The target is a DUF6883 domain-containing protein from bacteria, where DUF marks a domain of unknown function; the chain shown may be one domain of a longer protein.

Target sequence: MHIPNPDQARVERPKILEYLLNREHPDGQSKARFFEQCGFRRSQWRRLAEALRNQARRSEVTAVRESPHGTRYVVEGPIDTPTGNRPEVRTVWIIEQDQSEPGSRLVTAYPLSSSDR

The binder is a nanobody, numbered sequentially along the chain shown, as is the target.

Starting binder sequence: QVQLVESGGGSVQAGGSLRLSCAASGYTSSIYTMGWFRQAPGKEREGVAALLTSSGSTYYADSVKGRFTVSLDNAKNTVYLQMNSLKPEDTALYYCAADDLNLGLSLYTDHFAYWGQGTQVTVSA

Modelled complex:
């Protein structure tokens, strides 16, 4: 199965600029280093947003987690990158309790390694 | 089903200390993060401190850094928040949170699946 309404998945600009491509974020800095090495840049934040949405559209959900904030969907699969490689990544998406928007929103993304498997 | 139970809240005068506890139960062996959030009346819930269960690594909000300490007792699956030098601005309902996905260390609420009922901390001037 895929995330709900995959064509309407949302990636918010602050999630990319303040976290996923923010070398100064204490949790996000290793993720930012990874995506920058793949060729993603802060000035073109929409390229990362679209790549993450496409990964979720093309790959199946591997886990579903319910919580008081909503339902989270874990998607594992390759991401297309500006450098041309296709590393395996995990993306996590949420449909929040009582949200009005039809699509899910990105929570986080990071590379998969052999130790994560 | 994961359950989180907070305790240790109460009233204290500014400059005082409190220690909050959060006992986790009903989970598999895969709790990767635990943390503390707080919500003052009329404000959004905000992250206070978080901890990775595997390494013991911690992360603190700037407003509490140097005053609060989060720690974990793995044998009891209990996370603690030692709050020193309390200020009236620390008055809030404090929530324990946990997550069973390996999302990394953060203070974002949507990185945590499981939440306690909250324990009130009131700091008077």
């Amino acid at each position: 199965m895929h995330i709900p309404n995959p064509d309407q998945a949302r990636v918010e600009r602050p999630k990319i600029l303040e976290y996923l491509l923010n070398r100064e974020h204490p949790d996000g800095q290793s993720k930012a280093r990874f995506f920058e090495q793949c060729g993603f840049r802060r000035s073109q934040w929409r390229r990362l947003a679209e790549a993450l949405r496409n990964q979720a559209r093309r790959s199946e959900v591997t886990a579903v987690r319910e919580s008081p904030h909503g339902t989270r969907y874990v998607v594992e699969g390759p991401i297309d990158t500006p450098t041309g490689n296709r590393p395996e990544v995990r993306t996590v998406w949420i449909i929040e309790q009582d949200q009005s928007e039809p699509g899910s929103r990105l929570v986080t993304a990071y590379p998969l390694s052999s130790s994560d498997r | 089903q994961v359950q989180l139970v907070e305790s240790g809240g109460g009233s204290v005068q500014a400059g005082g200390s409190l220690r909050l506890s959060c006992a986790a139960s009903g989970y598999t062996s895969s709790i990767y993060t635990m943390g503390w959030f707080r919500q003052a009346p009329g404000k959004e819930r905000e992250g206070v401190a978080a901890l990775l269960t595997s390494s013991g690594s911690t992360y603190y909000a700037d407003s509490v850094k140097g005053r609060f300490t989060v720690s974990l007792d793995n044998a009891k699956n209990t996370v603690y928040l030692q709050m020193n030098s309390l200020k009236p601005e620390d008055t809030a309902l404090y929530y324990c949170a946990a997550d069973d996905l390996n999302l990394g260390l953060s203070l974002y609420t949507d990185h945590f699946a499981y939440w306690g009922q909250g324990t009130q901390v009131t700091v008077s001037a």

Everything said here about structure and binding is computed, not measured in a laboratory.

The site is a strand-rich face of the target with a strong positive character. Arg65, Arg72 and Arg105 lie on it, next to greasy patches around Val74 and Val107, while Lys31, Asp27 and His69 sit towards its edges. The starting binder meets this face mostly with its long CDR3 loop. Binder residues Asp99, Asp100 and Asp110 form salt bridges with target residues Arg72, Arg65 and Arg105 respectively. Binder Leu101 packs on target Arg65 and Val74, and binder Tyr108 and His111 both pack on target Tyr19. The starting binder is the first current lead.

## Candidate 1: Y108H/D110L

Both mutations fall in CDR3. Tyr108 packs on the target's Tyr19 and hydrogen-bonds to its His25; Asp110 holds a salt bridge with target Arg105 and packs on Val107.

If we introduce Y108H/D110L, what we will see is tighter predicted binding, and the pair becomes the current lead. The modelled pose shifts. His108 now hydrogen-bonds to target Glu96, and Leu110 packs on His69, Gly70, Ile94 and Glu96. The salt bridges to Arg65 and Arg105 are gone. A likely reason is that leucine suits the greasy surface near Ile94, though the two mutations arrive together and cannot be credited separately.

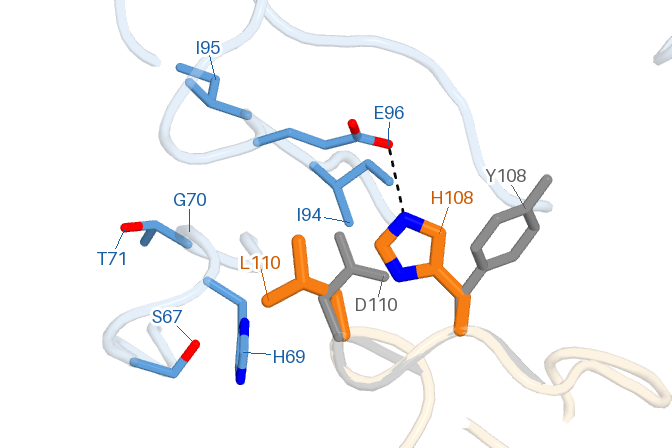
Y108H and D110L, with the old binder laid onto the new pose: old side chains in gray, new ones in orange, and target residues including His69, Ile94 and Glu96 in blue. In every panel, a dashed line is a polar contact in that particular model; the discussion ignores those that don't recur across predictions.

## Candidate 2: N102T/L110W

Asn102, in CDR3, hydrogen-bonds through its backbone to target Lys31 and Tyr110, and its side chain also bonds to Lys31 and packs on Tyr110. Leu110 is the residue now resting on His69, Gly70, Ile94 and Glu96.

Assuming the binder acquires N102T/L110W, the complex with the target is predicted to be far less stable, so the lead stays. The model settles on no reliable placement, which leaves no contacts to explain the result. Tryptophan is much larger than leucine and may simply not fit at 110.

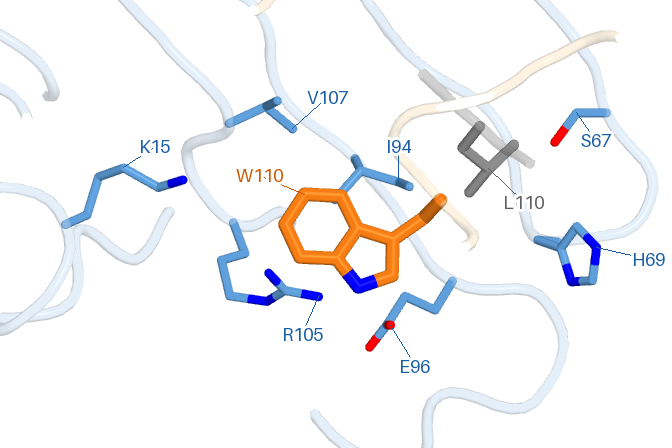
L110W beside target residues including His69, Ile94, Glu96 and Val107.

## Candidate 3: L101E/F112Y

Leu101 packs on target Arg90. Phe112, further along CDR3, only grazes Arg72.

The binder bearing L101E/F112Y is expected to engage the target far less tightly than the running best does, and the lead is unchanged. Again no dependable pose emerges. The contacts do not explain this: a negative glutamate near arginines might have been expected to help, and Phe112 has little contact to lose.

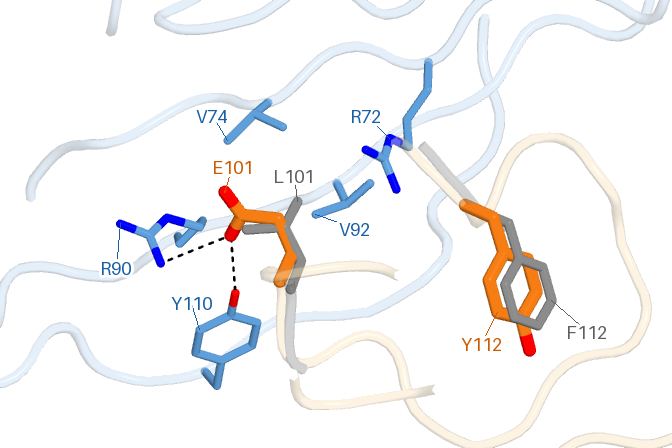
L101E and F112Y near target residues Arg72, Val74, Arg90, Val92 and Tyr110.

## Candidate 4: L52F/H111S

Leu52 is in CDR2 and packs on target Asp27. His111 is in CDR3 and packs on Val107.

The outcome of L52F/H111S is a large predicted loss of binding to the target, and the lead stays put. The model gives no trustworthy arrangement for either new residue. One plausible contributor is size: serine is too small to replace histidine's packing on Val107.

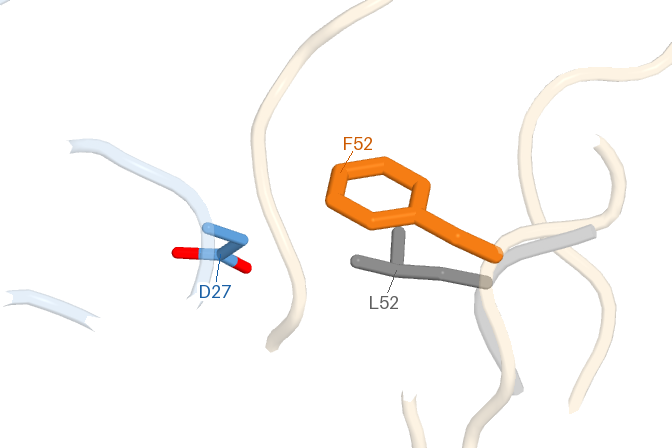
L52F beside target residue Asp27.

## Candidate 5: L110D/F112Y

This candidate returns position 110 to the aspartate of the starting binder, giving up leucine's packing on target His69, Gly70, Ile94 and Glu96. It also repeats F112Y, at the residue that grazes Arg72.

With L110D/F112Y in place, predicted binding falls sharply, and the lead holds. No convincing pose is found. In the lead's arrangement, position 110 lies against Glu96, so a second negative charge there is probably unwelcome; the share owed to F112Y is unknown.

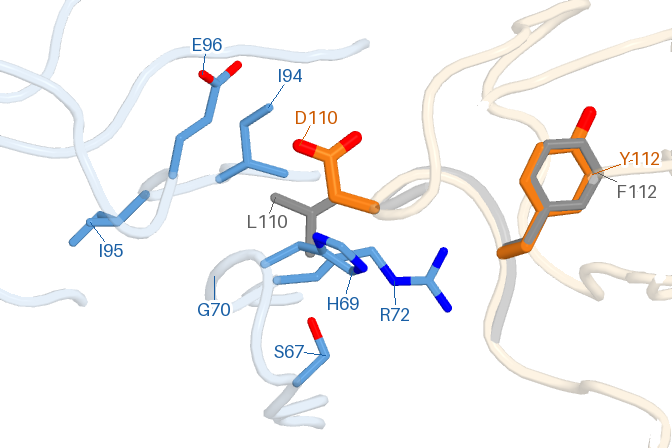
L110D and F112Y, with the variant laid onto the earlier design's pose, near target residues including His69, Arg72, Ile94 and Glu96.

## Candidate 6: G104I/L105E

Gly104 lightly touches target Tyr19, Asp27 and Lys31 in the middle of CDR3. Next to it, Leu105 hydrogen-bonds to Asp27 through its backbone.

If we introduce G104I/L105E, what we will see is much looser predicted binding, and the lead is kept. The modelled placement is unreliable, so the contacts offer no direct explanation. Glycine has no side chain, and the bulk of isoleucine may crowd a tight spot.

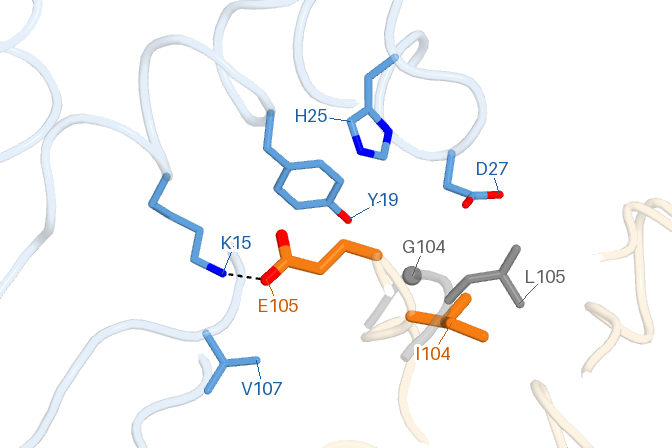
G104I and L105E near target residues Lys15, Tyr19, His25, Asp27 and Val107.

## Candidate 7: L101Y/A113Y

Leu101 still packs on target Arg90. Ala113, near the end of CDR3, packs on Arg65.

Assuming the binder acquires L101Y/A113Y, the complex with the target is predicted to be more stable, and this candidate becomes the current lead. Tyr101 now packs on Arg65, Val74, Arg90 and Arg117, while Tyr113 stays on Arg65. Binder Asp99 and Asp100 both gain salt bridges with Arg65, although Asn102 loses its backbone hydrogen bond to Tyr110. The larger aromatic ring at 101 probably covers more of the arginine-rich surface, but the pair is not separated.

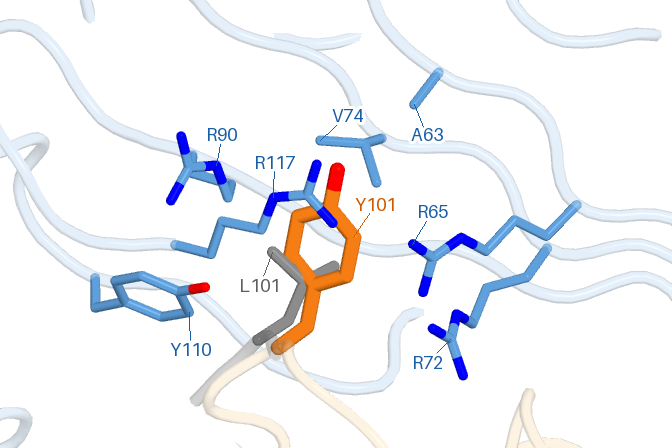
L101Y among target residues including Arg65, Val74, Arg90 and Arg117.

## Candidate 8: T109V/F112S

Thr109 packs on target His69, and Phe112 still does no more than brush Arg72.

The binder bearing T109V/F112S is predicted to engage the target far less tightly than the running best does, so the lead remains. There is no credible pose to read. Phe112's slight contact cannot account for so large a drop, and the reason stays open.

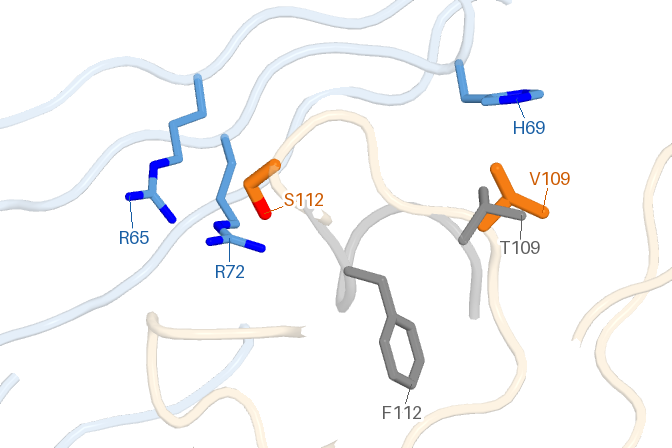
T109V and F112S, with the variant laid onto the earlier design's pose, near target residues Arg65, His69 and Arg72.

## Candidate 9: F112Y/Y114V

F112Y returns, now with a change at Tyr114, which hydrogen-bonds to target Arg65.

The outcome of F112Y/Y114V is a large expected loss of binding to the target, and the lead is unchanged. Here the contacts can be read. Tyr112 keeps the same faint touch on Arg72, but Val114 has no lasting contact, and binder Asp100 no longer packs on Arg117. Valine's side chain cannot hydrogen-bond, which fits the lost link to Arg65.

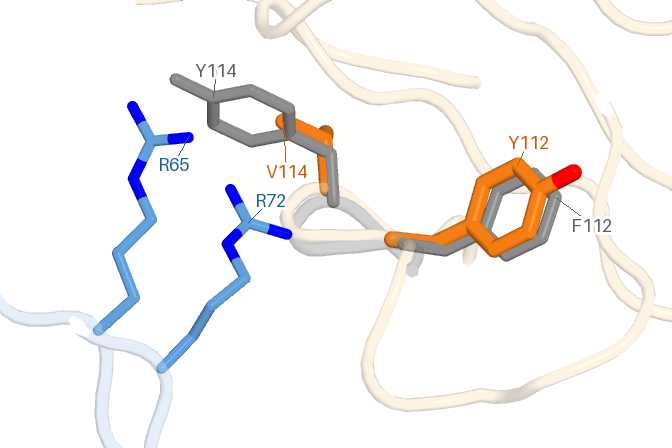
F112Y and Y114V beside target residues Arg65 and Arg72.

## Candidate 10: G104D/L110F

Gly104 sits lightly against target Tyr19, Asp27 and Lys31. Leu110 packs on His69, Gly70, Ile94 and Glu96, and its backbone now hydrogen-bonds to Arg72.

With G104D/L110F in place, computed binding falls steeply, and the lead stays. The model cannot place either new residue with confidence. Both side chains are larger than those they replace, so crowding is a reasonable suspicion.

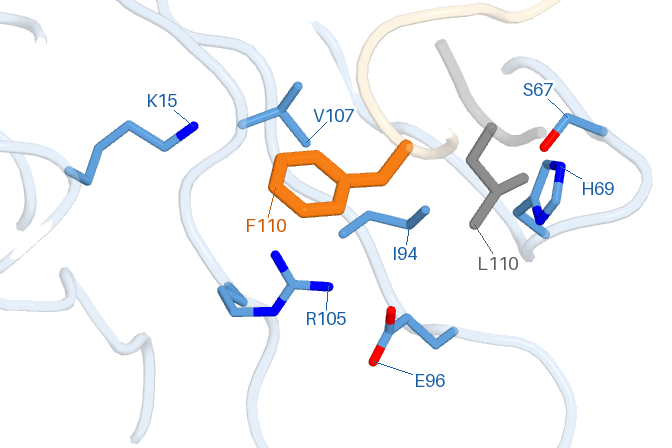
L110F near target residues including His69, Ile94, Glu96 and Val107.

## Candidate 11: Y32K/L105H

Tyr32, in CDR1, packs on target Arg117, and its side chain hydrogen-bonds to that residue's backbone. Leu105 bonds to Asp27 through its own backbone.

If we introduce Y32K/L105H, what we will see is far looser predicted binding, and the lead holds. His105 keeps the bond to Asp27 and packs on it as well, but Lys32 finds no stable partner. Contacts from binder Asp100, Asn102 and Thr109 to Arg117, Tyr110 and His69 also disappear. Lysine lacks tyrosine's ring and brings positive charge near Arg117, a likely mismatch.

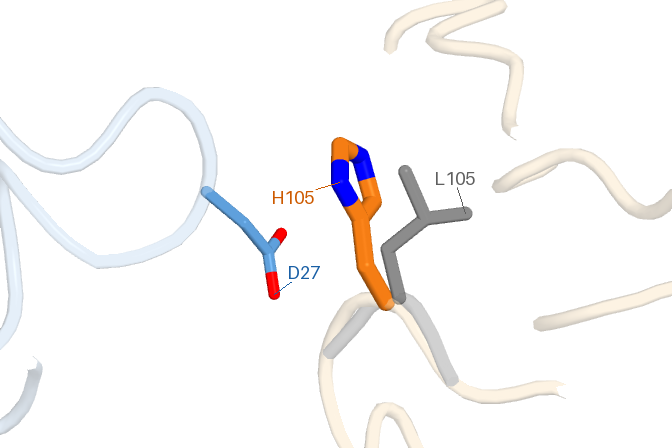
L105H beside target residue Asp27.

## Candidate 12: D99E/N102Y

Asp99 forms salt bridges with target Arg65 and Arg72. Asn102 packs on Tyr110 and makes backbone hydrogen bonds to Lys31 and to the backbone of Arg117.

Assuming the binder acquires D99E/N102Y, the complex with the target is predicted to be much less stable, and the lead is kept. Glu99 preserves both salt bridges, and Tyr102 gains contacts with Ser30, Lys31 and Tyr110. What vanishes is the grip on Arg117 by binder residues Asp100, Tyr101 and Asn102. Tyrosine's extra bulk at 102 may disturb that corner.

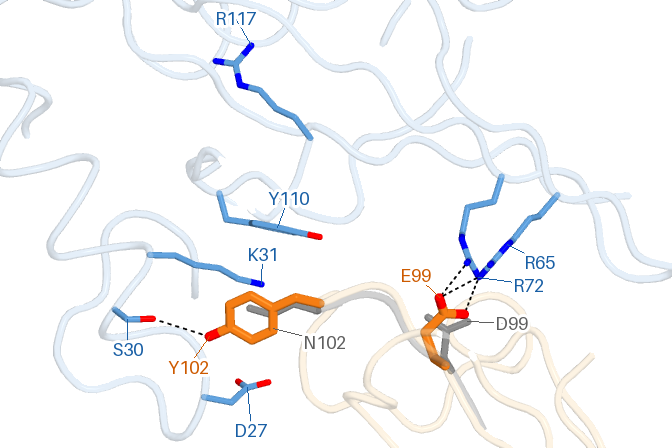
D99E and N102Y near target residues including Lys31, Arg65, Arg72, Tyr110 and Arg117.

## Candidate 13: Y32Q/D99W

Tyr32 holds Arg117 on the target, while Asp99 bridges Arg65 and Arg72.

The binder bearing Y32Q/D99W is expected to engage the target far less tightly than the running best does, and the lead does not change. No pose is reliable enough to interpret. Tryptophan carries no negative charge to pair with the two arginines, which is a probable cost.

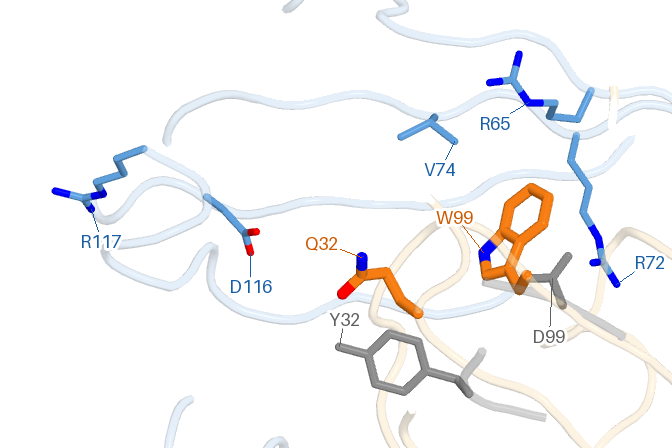
Y32Q and D99W near target residues Arg65, Arg72, Val74, Asp116 and Arg117.

## Candidate 14: T109N/H111Y

Thr109 packs on target His69, and His111 packs on Val107.

The outcome of T109N/H111Y is a predicted gain in binding to the target, and this candidate becomes the current lead. Asn109 still packs on His69. Tyr111 keeps Val107 and adds a hydrogen bond to Lys15, while binder Asn102 regains its backbone bond to Tyr110. Tyrosine offers both a ring and a polar hydroxyl, which plausibly suits this mixed spot, though T109N may contribute too.

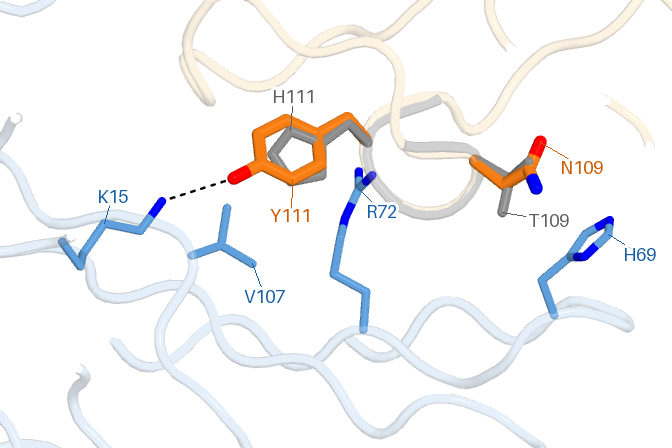
T109N and H111Y near target residues Lys15, His69, Arg72 and Val107.

## Candidate 15: Y101L/Y111H

Both mutations restore earlier residues. Tyr101 packs on target Arg65, Val74, Arg90 and Arg117; Tyr111 packs on Val107 and hydrogen-bonds to Lys15.

With Y101L/Y111H in place, predicted binding falls, clearly but less drastically than in the worst cases, and the lead stays. Leu101 retains only Arg90, and His111 only Val107. Binder Tyr32 and Asp100 also lose their hold on Arg117. The smaller leucine probably covers less surface, but the two reversions are not told apart.

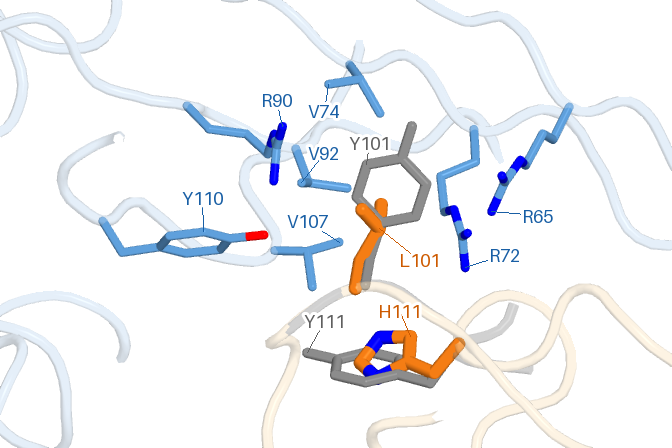
Y101L and Y111H near target residues including Arg65, Val74, Arg90 and Val107.

## Candidate 16: Y101V/L110N

Tyr101 is changed again, from the same broad packing. Leu110 rests on target His69, Gly70, Ile94 and Glu96, with its backbone bonded to Arg72.

If we introduce Y101V/L110N, what we will see is much looser modelled binding, and the lead is retained. Val101 merely skims the target. Asn110 keeps the Arg72 bond and gains one to Glu96, but of its packing only Ile94 remains. Asn109 gains a hydrogen bond to His69, yet several bonds to Arg117 are lost. Reduced packing at both positions is the likeliest reading.

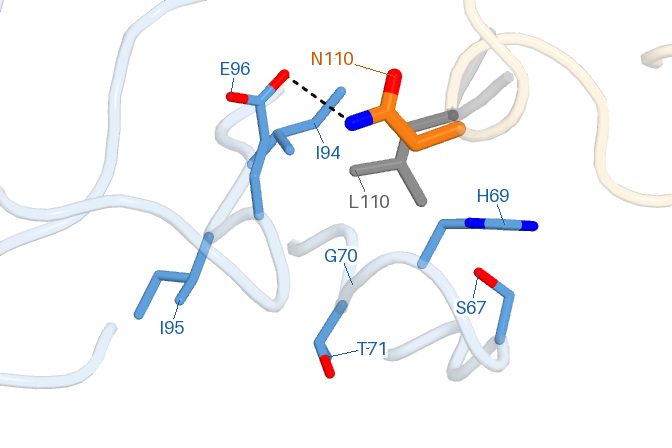
L110N near target residues including His69, Gly70, Ile94 and Glu96.

## The final lead

The best design overall is the one from Candidate 14. It carries Y108H, D110L, L101Y, A113Y, T109N and H111Y, and its predicted binding is far better than that of the starting binder.

Final binder sequence: QVQLVESGGGSVQAGGSLRLSCAASGYTSSIYTMGWFRQAPGKEREGVAALLTSSGSTYYADSVKGRFTVSLDNAKNTVYLQMNSLKPEDTALYYCAADDYNLGLSLHNLYFYYWGQGTQVTVSA

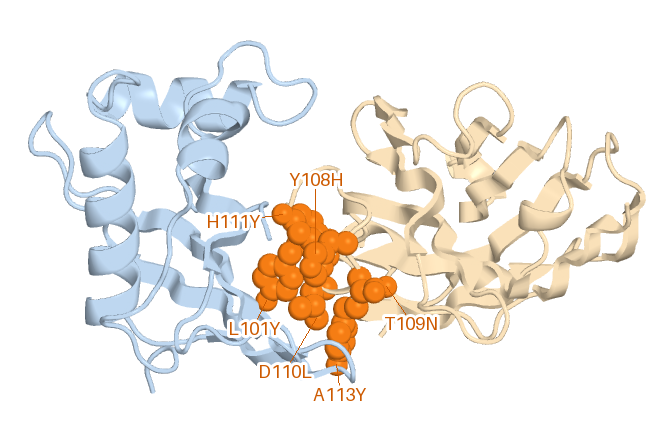
The whole final complex, with the target in pale blue, the binder in pale orange, and the side chains that differ from the start as orange spheres.

## What this target wants from a binder

The predictions favor a CDR3 that matches the target's arginines with acids and aromatic rings. Asp99 and Asp100 supply the negative charge, meeting Arg65, Arg72 and Arg117. Asp99 is best kept: both replacements fail, although each comes with a second mutation. Asp100 is never varied.

Position 101 favors tyrosine, which spreads over Arg65, Val74, Arg90 and Arg117; leucine, valine and glutamate all appear in weaker candidates. Position 110 wants a mid-sized greasy side chain against His69, Gly70 and Ile94. Leucine serves there, while tryptophan, phenylalanine, aspartate and asparagine each accompany a large predicted loss. Position 111 favors tyrosine, for Val107 and Lys15, over histidine or serine. His108 pairs well with Glu96 in the models, but no alternative to it is tried after it enters.

Tyr32 looks worth keeping for its hold on Arg117, as do Asn102, Gly104 and Leu105, since every change tried at these positions accompanies a steep drop. So does every change to Phe112, though its faint contact with the target does not say why.

The main things to avoid are extra bulk at 104 or 110, loss of the acid at 99, and loss of the ring at 32 or 101. Because every candidate carries two mutations, these remain leanings, and single changes would be the clearest next test.